Fitting a nanobody to an HPt domain-containing protein

A surface that mixes oily side chains with acidic ones asks two things of a binder. It must cover the nonpolar groups closely enough to displace water, and it must leave the polar groups either solvated or paired with a partner. The site considered here, on an HPt domain-containing protein, posed that problem: its helices carried phenylalanines, an isoleucine and a methionine alongside glutamates, next to a short polar loop.

Target sequence: MSYIFPEHDLDLSFLFEIADGSDDFIVESIEMFLQQTPELLQTITTAIENKEWALVATASHKLKPNLGFFGMPISQATIQEVEIMAKEGASNPDLLVAKFKTVKQLVVSNLDRLVKIKADKEAGL

Starting nanobody (VHH) sequence: QLQLVESGGGLVQAGGSMRLSCAASRNITLMDVGWHRQAPGKQRELVAKIINKKIDYADSVKGRFTISRDNTKNTVYLQMNSLKVEDTAVYYCAAYWYLSGDTYWGQGTQVTVSS

Co-folded model of the target and the binder:
């Protein structure tokens, strides 16, 4: 069983491989992602508004492995670009903002999908 | 911050058995946890690891060592049977969490197998 949505930048193959049939592991992993990710996105949003580039880099760095674990490679590569740009002082802040907006759009949409997937797995418990 | 505290090492006769324990300071249920070892003059090598239900063993220990975990006690175990002199090493508990990308290490415990 796999949940692969390339049009949405979401591929749960790795999560399901690690879970090896354990719906509890899937549910707990999704719950942790749903708890952590909105806070990280808000931290980056606020840090960009305040031009706190060191904080943008730190929060982007923390978000990156989350996106990898849940199979969001476009979001992961793009947030890595945001991290690098912020570490270098954001000399092109409009481009940094545009890249982060892309990540935020993709990831927030996938939060909704993950809520539904979590609910489906909970029903089978 | 996750802390890992190892116990159970010591001196054992070849052919004997020993059980190592690794107590974690917080919940490790979602983590890839395991044991590595470093013999004198050698690089640290993976011995066994477990994430959820998936277990991997180094070829040199298959059939002799068993990794297990008790998530209610935040503890990981390594049961070592049929010990050989070449199993002599410092054994390290490690935990890796995919969501953070961080690896955490214990202090190490010496296992010495005498012939």
């Amino acid at each position: 069983m796999s949940y692969i949505f390339p049009e949405h930048d979401l591929d749960l193959s790795f999560l399901f491989e690690i879970a090896d049939g354990s719906d509890d592991f899937i549910v707990e992993s999704i719950e942790m992602f749903l708890q952590q990710t909105p806070e990280l996105l808000q931290t980056i949003t606020t840090a960009i508004e305040n031009k706190e580039w060191a904080l943008v880099a730190t929060a982007s760095h923390k978000l990156k492995p989350n996106l990898g674990f849940f199979g969001m490679p476009i979001s992961q590569a793009t947030i890595q670009e945001v991290e690098i740009m912020a570490k270098e002082g954001a000399s092109n802040p409009d481009l940094l903002v545009a890249k982060f907006k892309t990540v935020k759009q993709l990831v927030v949409s996938n939060l909704d999908r993950l809520v539904k997937i979590k609910a489906d797995k909970e029903a089978g418990l | 911050q996750l802390q890992l505290v190892e116990s159970g090492g010591g001196l054992v006769q070849a052919g004997g058995s020993m059980r190592l324990s690794c107590a974690a300071s917080r919940n490790i249920t979602l983590m890839d946890v395991g044991w590595h070892r470093q013999a004198p003059g050698k690089q640290r090598e993976l011995v066994a690891k477990i994430i959820n239900k998936k277990i991997d063993y180094a070829d040199s220990v298959k059939g002799r060592f068993t990794i297990s975990r008790d998530n209610t006690k935040n503890t990981v175990y390594l049961q070592m049977n049929s010990l050989k002199v070449e199993d002599t090493a410092v054994y390290y508990c490690a935990a890796y969490w995919y969501l953070s990308g961080d690896t955490y290490w214990g202090q190490g415990t010496q296992v010495t197998v005498s012939s």

All structures and outcomes were computed rather than measured, with each mutation's effect inferred from a prediction of the interface. Residues are numbered sequentially along each chain, not by an antibody scheme.

In the starting model, the binder's L30, in CDR1, rested against target F25 and E28. In CDR2, I51 touched target I18, N52 hydrogen-bonded to the backbone of target I18 and A19, and K54 lay along target E17, I18 and D20. In CDR3, W97 met target M32, Y98 met target F14 and F69, and L99 sat among target M32, N66, F69 and F70.

The first variant carried N52H in CDR2 and was expected to be a weaker binder than the start. Besides its hydrogen bonds, the asparagine had fitted against target A19 and F25. Histidine can also form hydrogen bonds, but its ring may have needed more room than was available so near the target's backbone. The variant could not be placed with confidence, so its contacts were unknown.

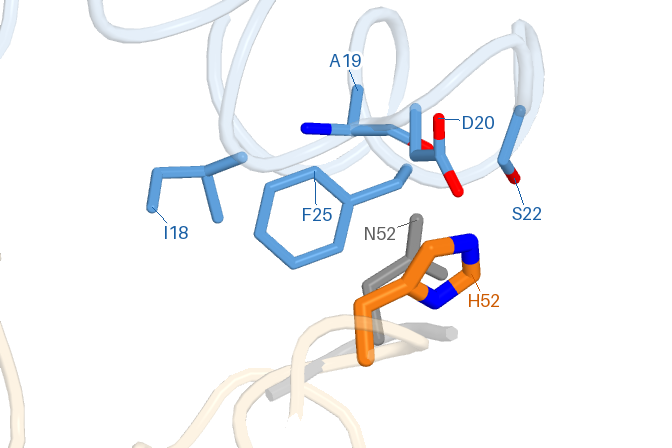
N52H beside target I18, A19 and F25, with the old side chain in gray, the new one in orange and target residues in blue. Only one of the repeated predictions is pictured each time, with dashes for its possible hydrogen bonds; a bond that most other predictions lack is treated as absent in the text.

Combining K53N in CDR2 with W97D in CDR3 gave a weaker predicted binder than the start. K53 had only grazed target D20 and S22, while W97 had leaned on target M32. No reliable pose emerged. Putting a carboxylate where a broad ring had covered a methionine was a plausible cost, but the two mutations could not be judged separately.

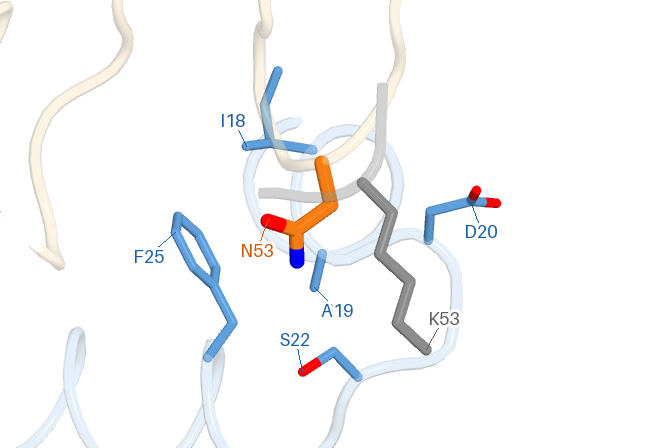
K53N near target D20 and S22, with the variant laid onto the earlier design's pose.

With L30E in CDR1, the nanobody was expected to bind more weakly than the start. Leucine had offered a compact nonpolar surface to target F25 and E28. The model gave no dependable placement for the variant, but losing that fit probably mattered, and a negative charge near target E28 may have added to the cost.

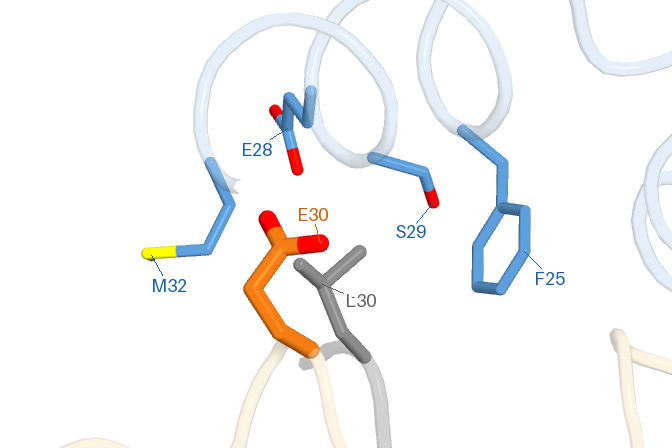
L30E near target F25, E28 and S29, with the variant laid onto the earlier design's pose.

L30M, at the same position, also yielded a weaker predicted binder than the start. Methionine kept the nonpolar character that suits target F25, yet the pose was again uncertain. This suggested that shape mattered too, since leucine is branched while methionine is longer and more flexible.

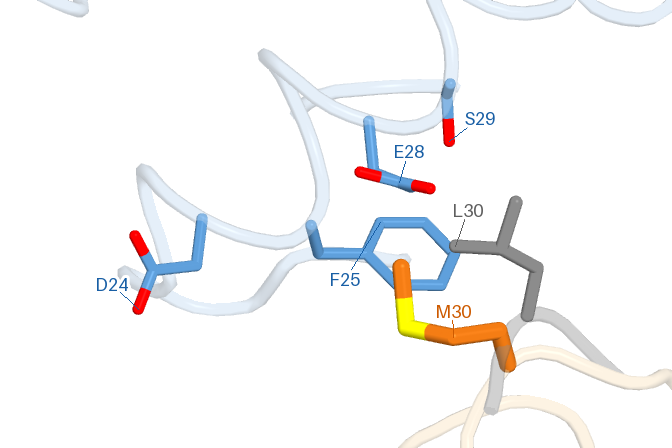
L30M beside target D24, F25, E28 and S29.

The next variant paired I51V in CDR2 with L99M in CDR3 and was expected to be a weaker binder than the start. Valine shortened the side chain that had reached target I18, and methionine lengthened the one among target M32, N66, F69 and F70. Both were conservative exchanges, and without a trustworthy pose the loss could not be traced to either.

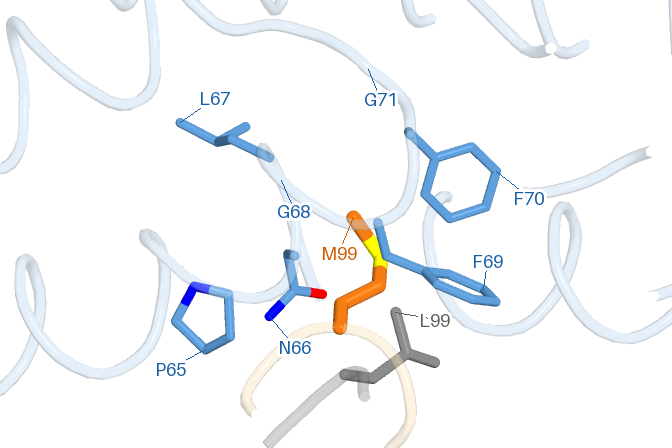
L99M near target N66, F69 and F70, with the variant laid onto the earlier design's pose.

I51E together with Y98R, in CDR3, was predicted to weaken binding, so the start remained the best design so far. The original residues had covered target I18, F14 and F69, all nonpolar. Charged groups are costly to remove from water, and those side chains could offer no opposite charge in return. That was a likely explanation, although the model settled on no clear arrangement.

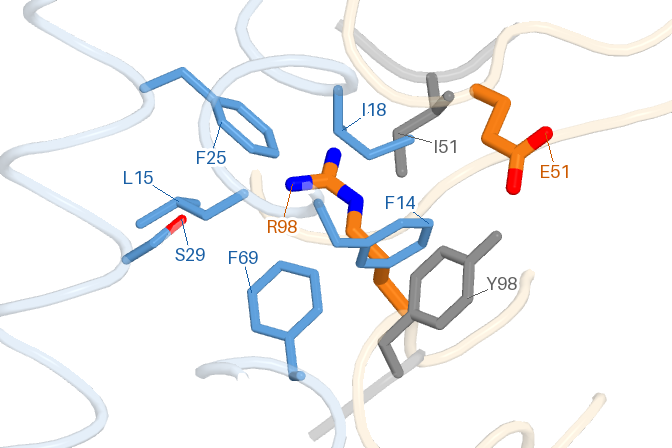
Y98R and I51E near target F14, I18 and F69, with the variant laid onto the earlier design's pose.

A variant with N52S and K54R, both in CDR2, was expected to be a much stronger binder than the start. Serine kept the hydrogen bond to the backbone of target A19 and the contacts with A19 and F25, while giving up the bond to target I18. Arginine still lay against target I18 and D20, and now formed a salt bridge with target E17. Elsewhere, binder K53 came to rest on target S22, and binder Y98 reached target I18.

The smaller residue at position 52 may have let the loop seat better, and arginine's flat, charged end is well shaped to pair with a carboxylate. This variant alone could not divide the credit. Both mutations were carried forward in the best design so far.

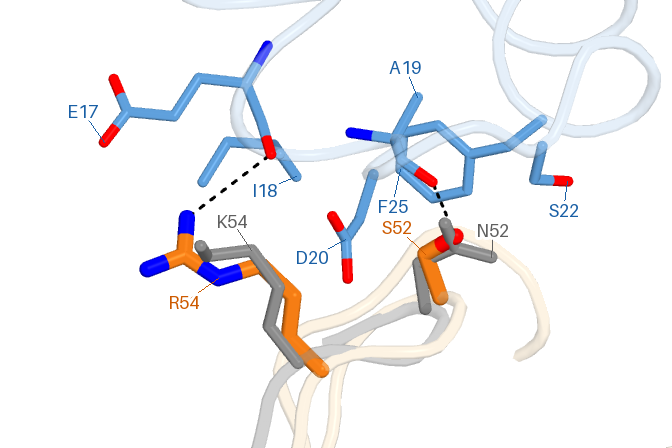
N52S and K54R beside target E17, I18, A19, D20 and F25.

Adding Y98P and L99R in CDR3 produced a weaker predicted binder than the best design so far. Proline still touched target F14 and F69 but no longer I18. Arginine met only target F14, abandoning leucine's place among target M32, N66, F69 and F70 and its main-chain hydrogen bond to N66. The whole nanobody shifted: binder L30 moved from target F25 and E28 to M32 and F69, binder T29 met target E28, and binder R54 left target D20. A charge in a largely nonpolar cluster, a backbone constrained by proline, or both could have caused this.

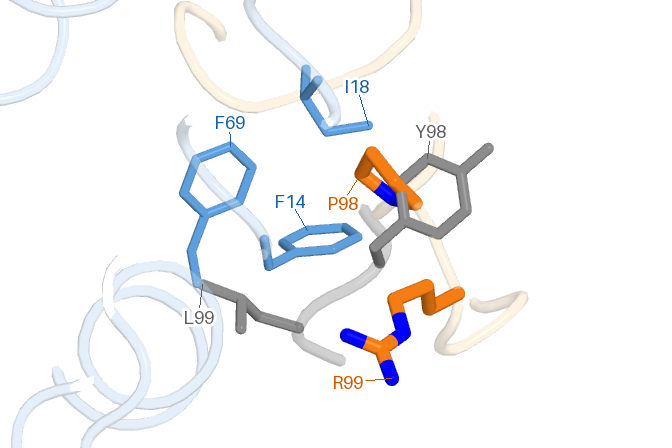
L99R and Y98P near target F14, I18 and F69, with the old binder laid onto the new pose.

S52N combined with Y98P was expected to bind much more weakly than the best design so far. The pair replaced the serine beside target A19 and F25 with the original asparagine, and removed the ring that had spanned target F14, I18 and F69. No pose was credible enough to show new contacts, and either mutation might have contributed.

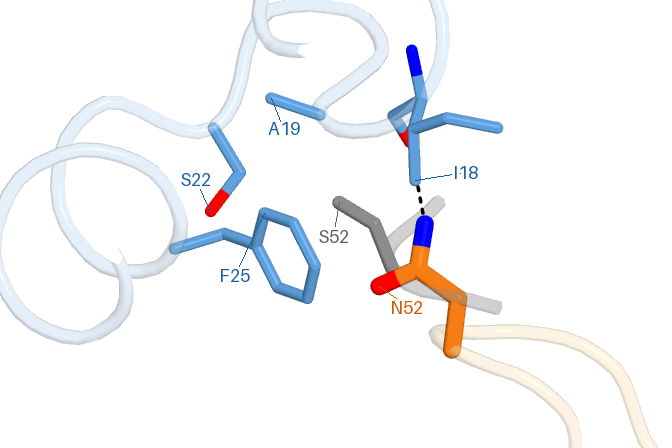
S52N beside target I18, A19, S22 and F25.

L30Y in CDR1 made a weaker predicted binder than the best design so far. Leucine had lain against target F25, E28 and S29, whereas tyrosine met target I18, A19 and F25 in a shifted pose. Binder S52 lost its hold on target A19 and hydrogen-bonded to target E17 instead, binder I51 left target F25, and binder R54 touched target F14. The large ring appeared to take over ground that CDR2 had occupied. Taken with glutamate and methionine, it pointed to a preference for leucine's size and shape.

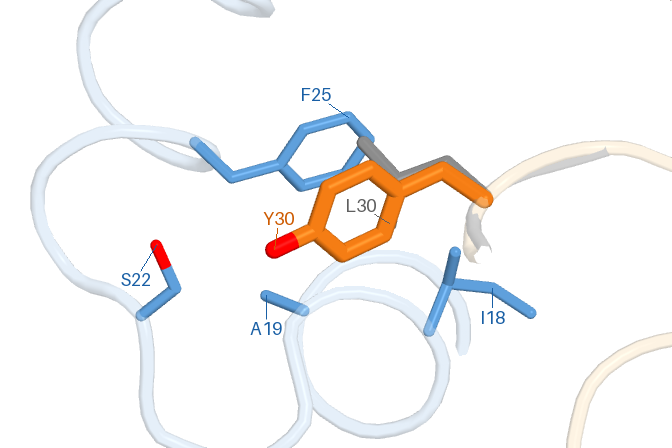
L30Y near target I18, A19 and F25, with the old binder laid onto the new pose.

L99M, this time alone, was expected to give a stronger binder than the best design so far. Methionine preserved leucine's contacts with target M32, N66, F69 and F70, along with the main-chain hydrogen bond to N66, and also reached target F33. Its longer, unbranched chain probably extended further into this aromatic cluster. The earlier loss alongside I51V may therefore have come from the valine, or from the different residues then at binder positions 52 and 54. L99M was carried forward with N52S and K54R.

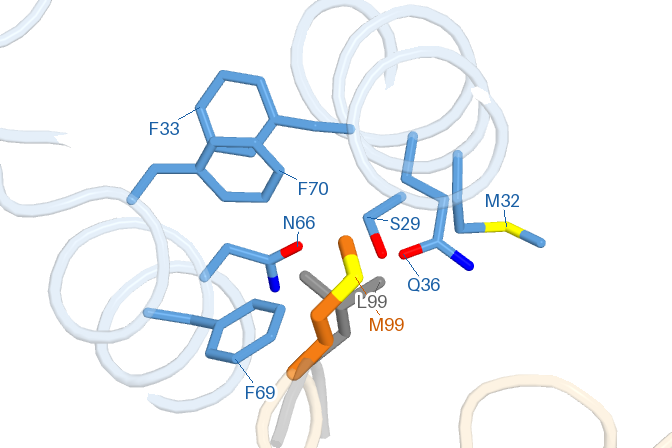
L99M among target M32, F33, N66, F69 and F70.

Next door, Y98W was predicted to weaken binding relative to this new best design so far. Tryptophan remained against target F14 and F69 but lost tyrosine's contact with target I18. A larger ring system does not always cover more of a target, and this one may have been unable to adopt an angle that spanned the same patch.

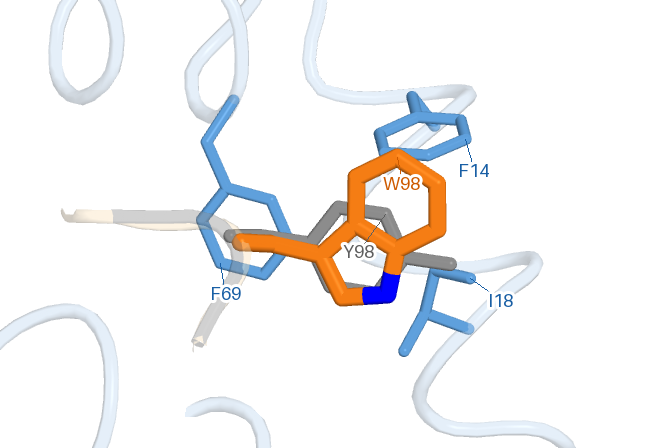
Y98W beside target F14, I18 and F69.

The single mutation S52N gave a variant expected to be a much weaker binder than the best design so far. Like serine, asparagine hydrogen-bonded to the backbone of target A19 and touched A19 and F25, while neighbouring binder K53 lost its contact with target S22. So small a difference in contacts did not explain the size of the drop, though extra bulk may have nudged the loop outward. The comparison did isolate position 52: serine mattered greatly to the prediction even with binder R54 present.

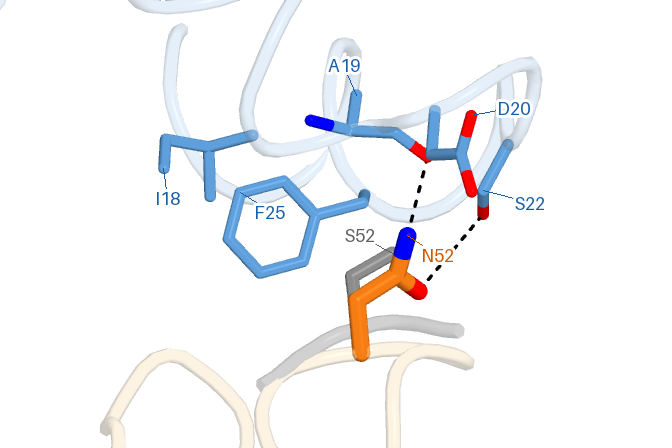
S52N beside target A19, D20, S22 and F25.

With T29H in CDR1, the nanobody was expected to bind about as well as the best design so far. Threonine had only skimmed target F25 and E28, and histidine formed a hydrogen bond to E28. At the rim of an interface, such a bond may simply replace one with water and bring little net gain. The mutation was not kept.

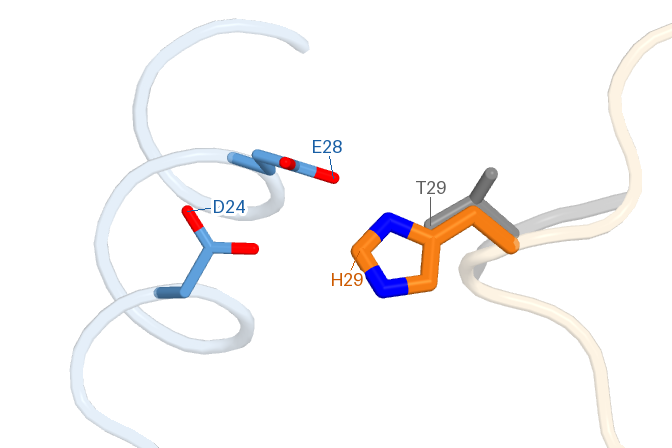
T29H beside target D24 and E28.

Pairing S52R with Y98P led to a far weaker predicted binder than the best design so far. A long, charged side chain replaced the serine beside target A19 and F25, and the tyrosine against target F14, I18 and F69 was removed. The model could not position this variant reliably. Crowding at position 52 would fit the histidine and asparagine results, but proline's share remained unresolved.

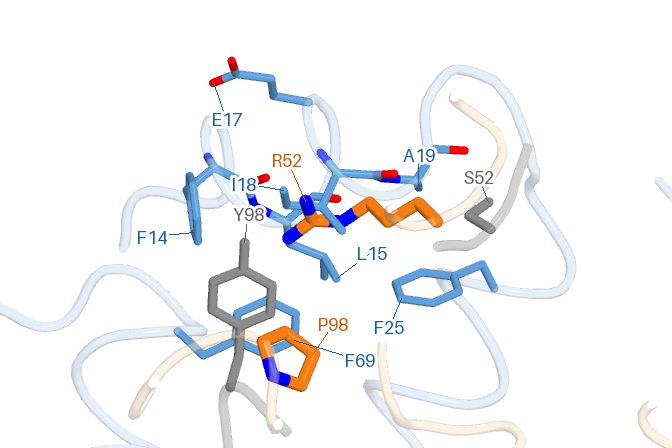
S52R and Y98P near target F14, I18, A19, F25 and F69, with the variant laid onto the earlier design's pose.

The variant carrying K53R in CDR2 was expected to be a stronger binder than the best design so far. Arginine maintained lysine's contact with target S22 and added a hydrogen bond to the backbone of target G21. Since both residues are positive, the gain more likely came from arginine's reach and hydrogen-bonding geometry than from charge. K53R was carried forward.

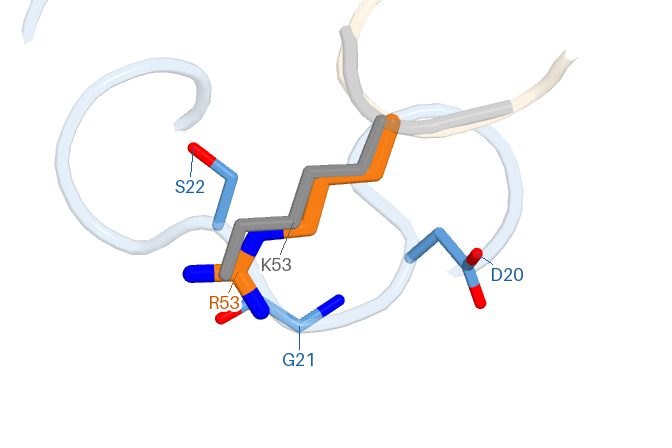
K53R beside target D20, G21 and S22.

On that background, S52I with Y98W was predicted to make a much weaker binder. Isoleucine put a branched side chain with no hydroxyl group where serine had bonded to target A19, and tryptophan replaced the tyrosine on target F14, I18 and F69. The new contacts were too uncertain to read. Y98W alone had cost less, which suggested that isoleucine added to the loss, although S52I was never tested by itself.

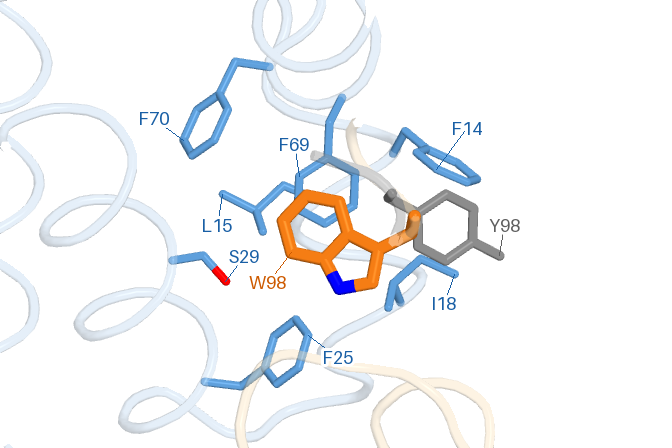
Y98W near target F14, I18 and F69, with the variant laid onto the earlier design's pose.

The best design overall carried N52S, K53R, K54R and L99M. Its interface was modelled with confidence, and it was expected to be a much stronger binder than the start.

Final nanobody sequence: QLQLVESGGGLVQAGGSMRLSCAASRNITLMDVGWHRQAPGKQRELVAKIISRRIDYADSVKGRFTISRDNTKNTVYLQMNSLKVEDTAVYYCAAYWYMSGDTYWGQGTQVTVSS

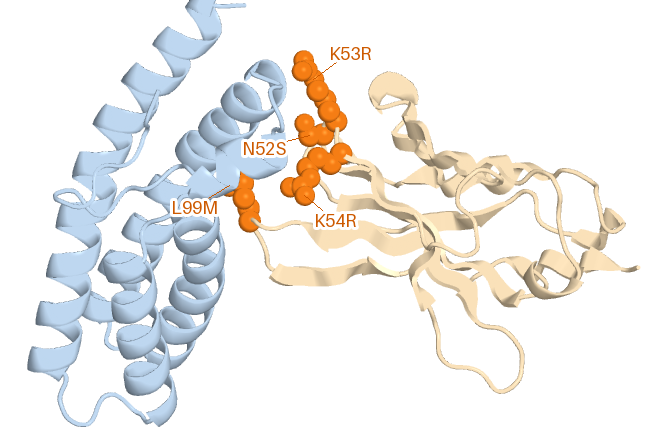
The whole final complex, with the target in pale blue, the binder in pale orange and the side chains that differ from the start as orange spheres.

Against this target, the predictions favored a polar CDR2 fitted to the stretch from target E17 to S22. The clearest preference was for a small hydrogen-bonding residue, serine, at binder position 52, beside the backbone of target A19. Arginine was favored at position 53, where it reached the backbone of target G21. Arginine at position 54 paired with target E17, though its own contribution was never isolated.

Over the nonpolar surface, the predictions favored hydrophobic side chains of particular shapes: leucine at binder position 30 against target F25, tyrosine at 98 across target F14, I18 and F69, and methionine at 99 among target M32, F33, F69 and F70. Binder I51 and W97 completed that cover, but were changed only alongside other mutations. The choices to avoid, by these predictions, were residues larger than serine at position 52, bigger rings at 30 or 98, and charges facing the nonpolar patch. Proline at 98 also appeared only in weaker predicted binders, although the evidence against it, like most of that against charges, came from paired mutations.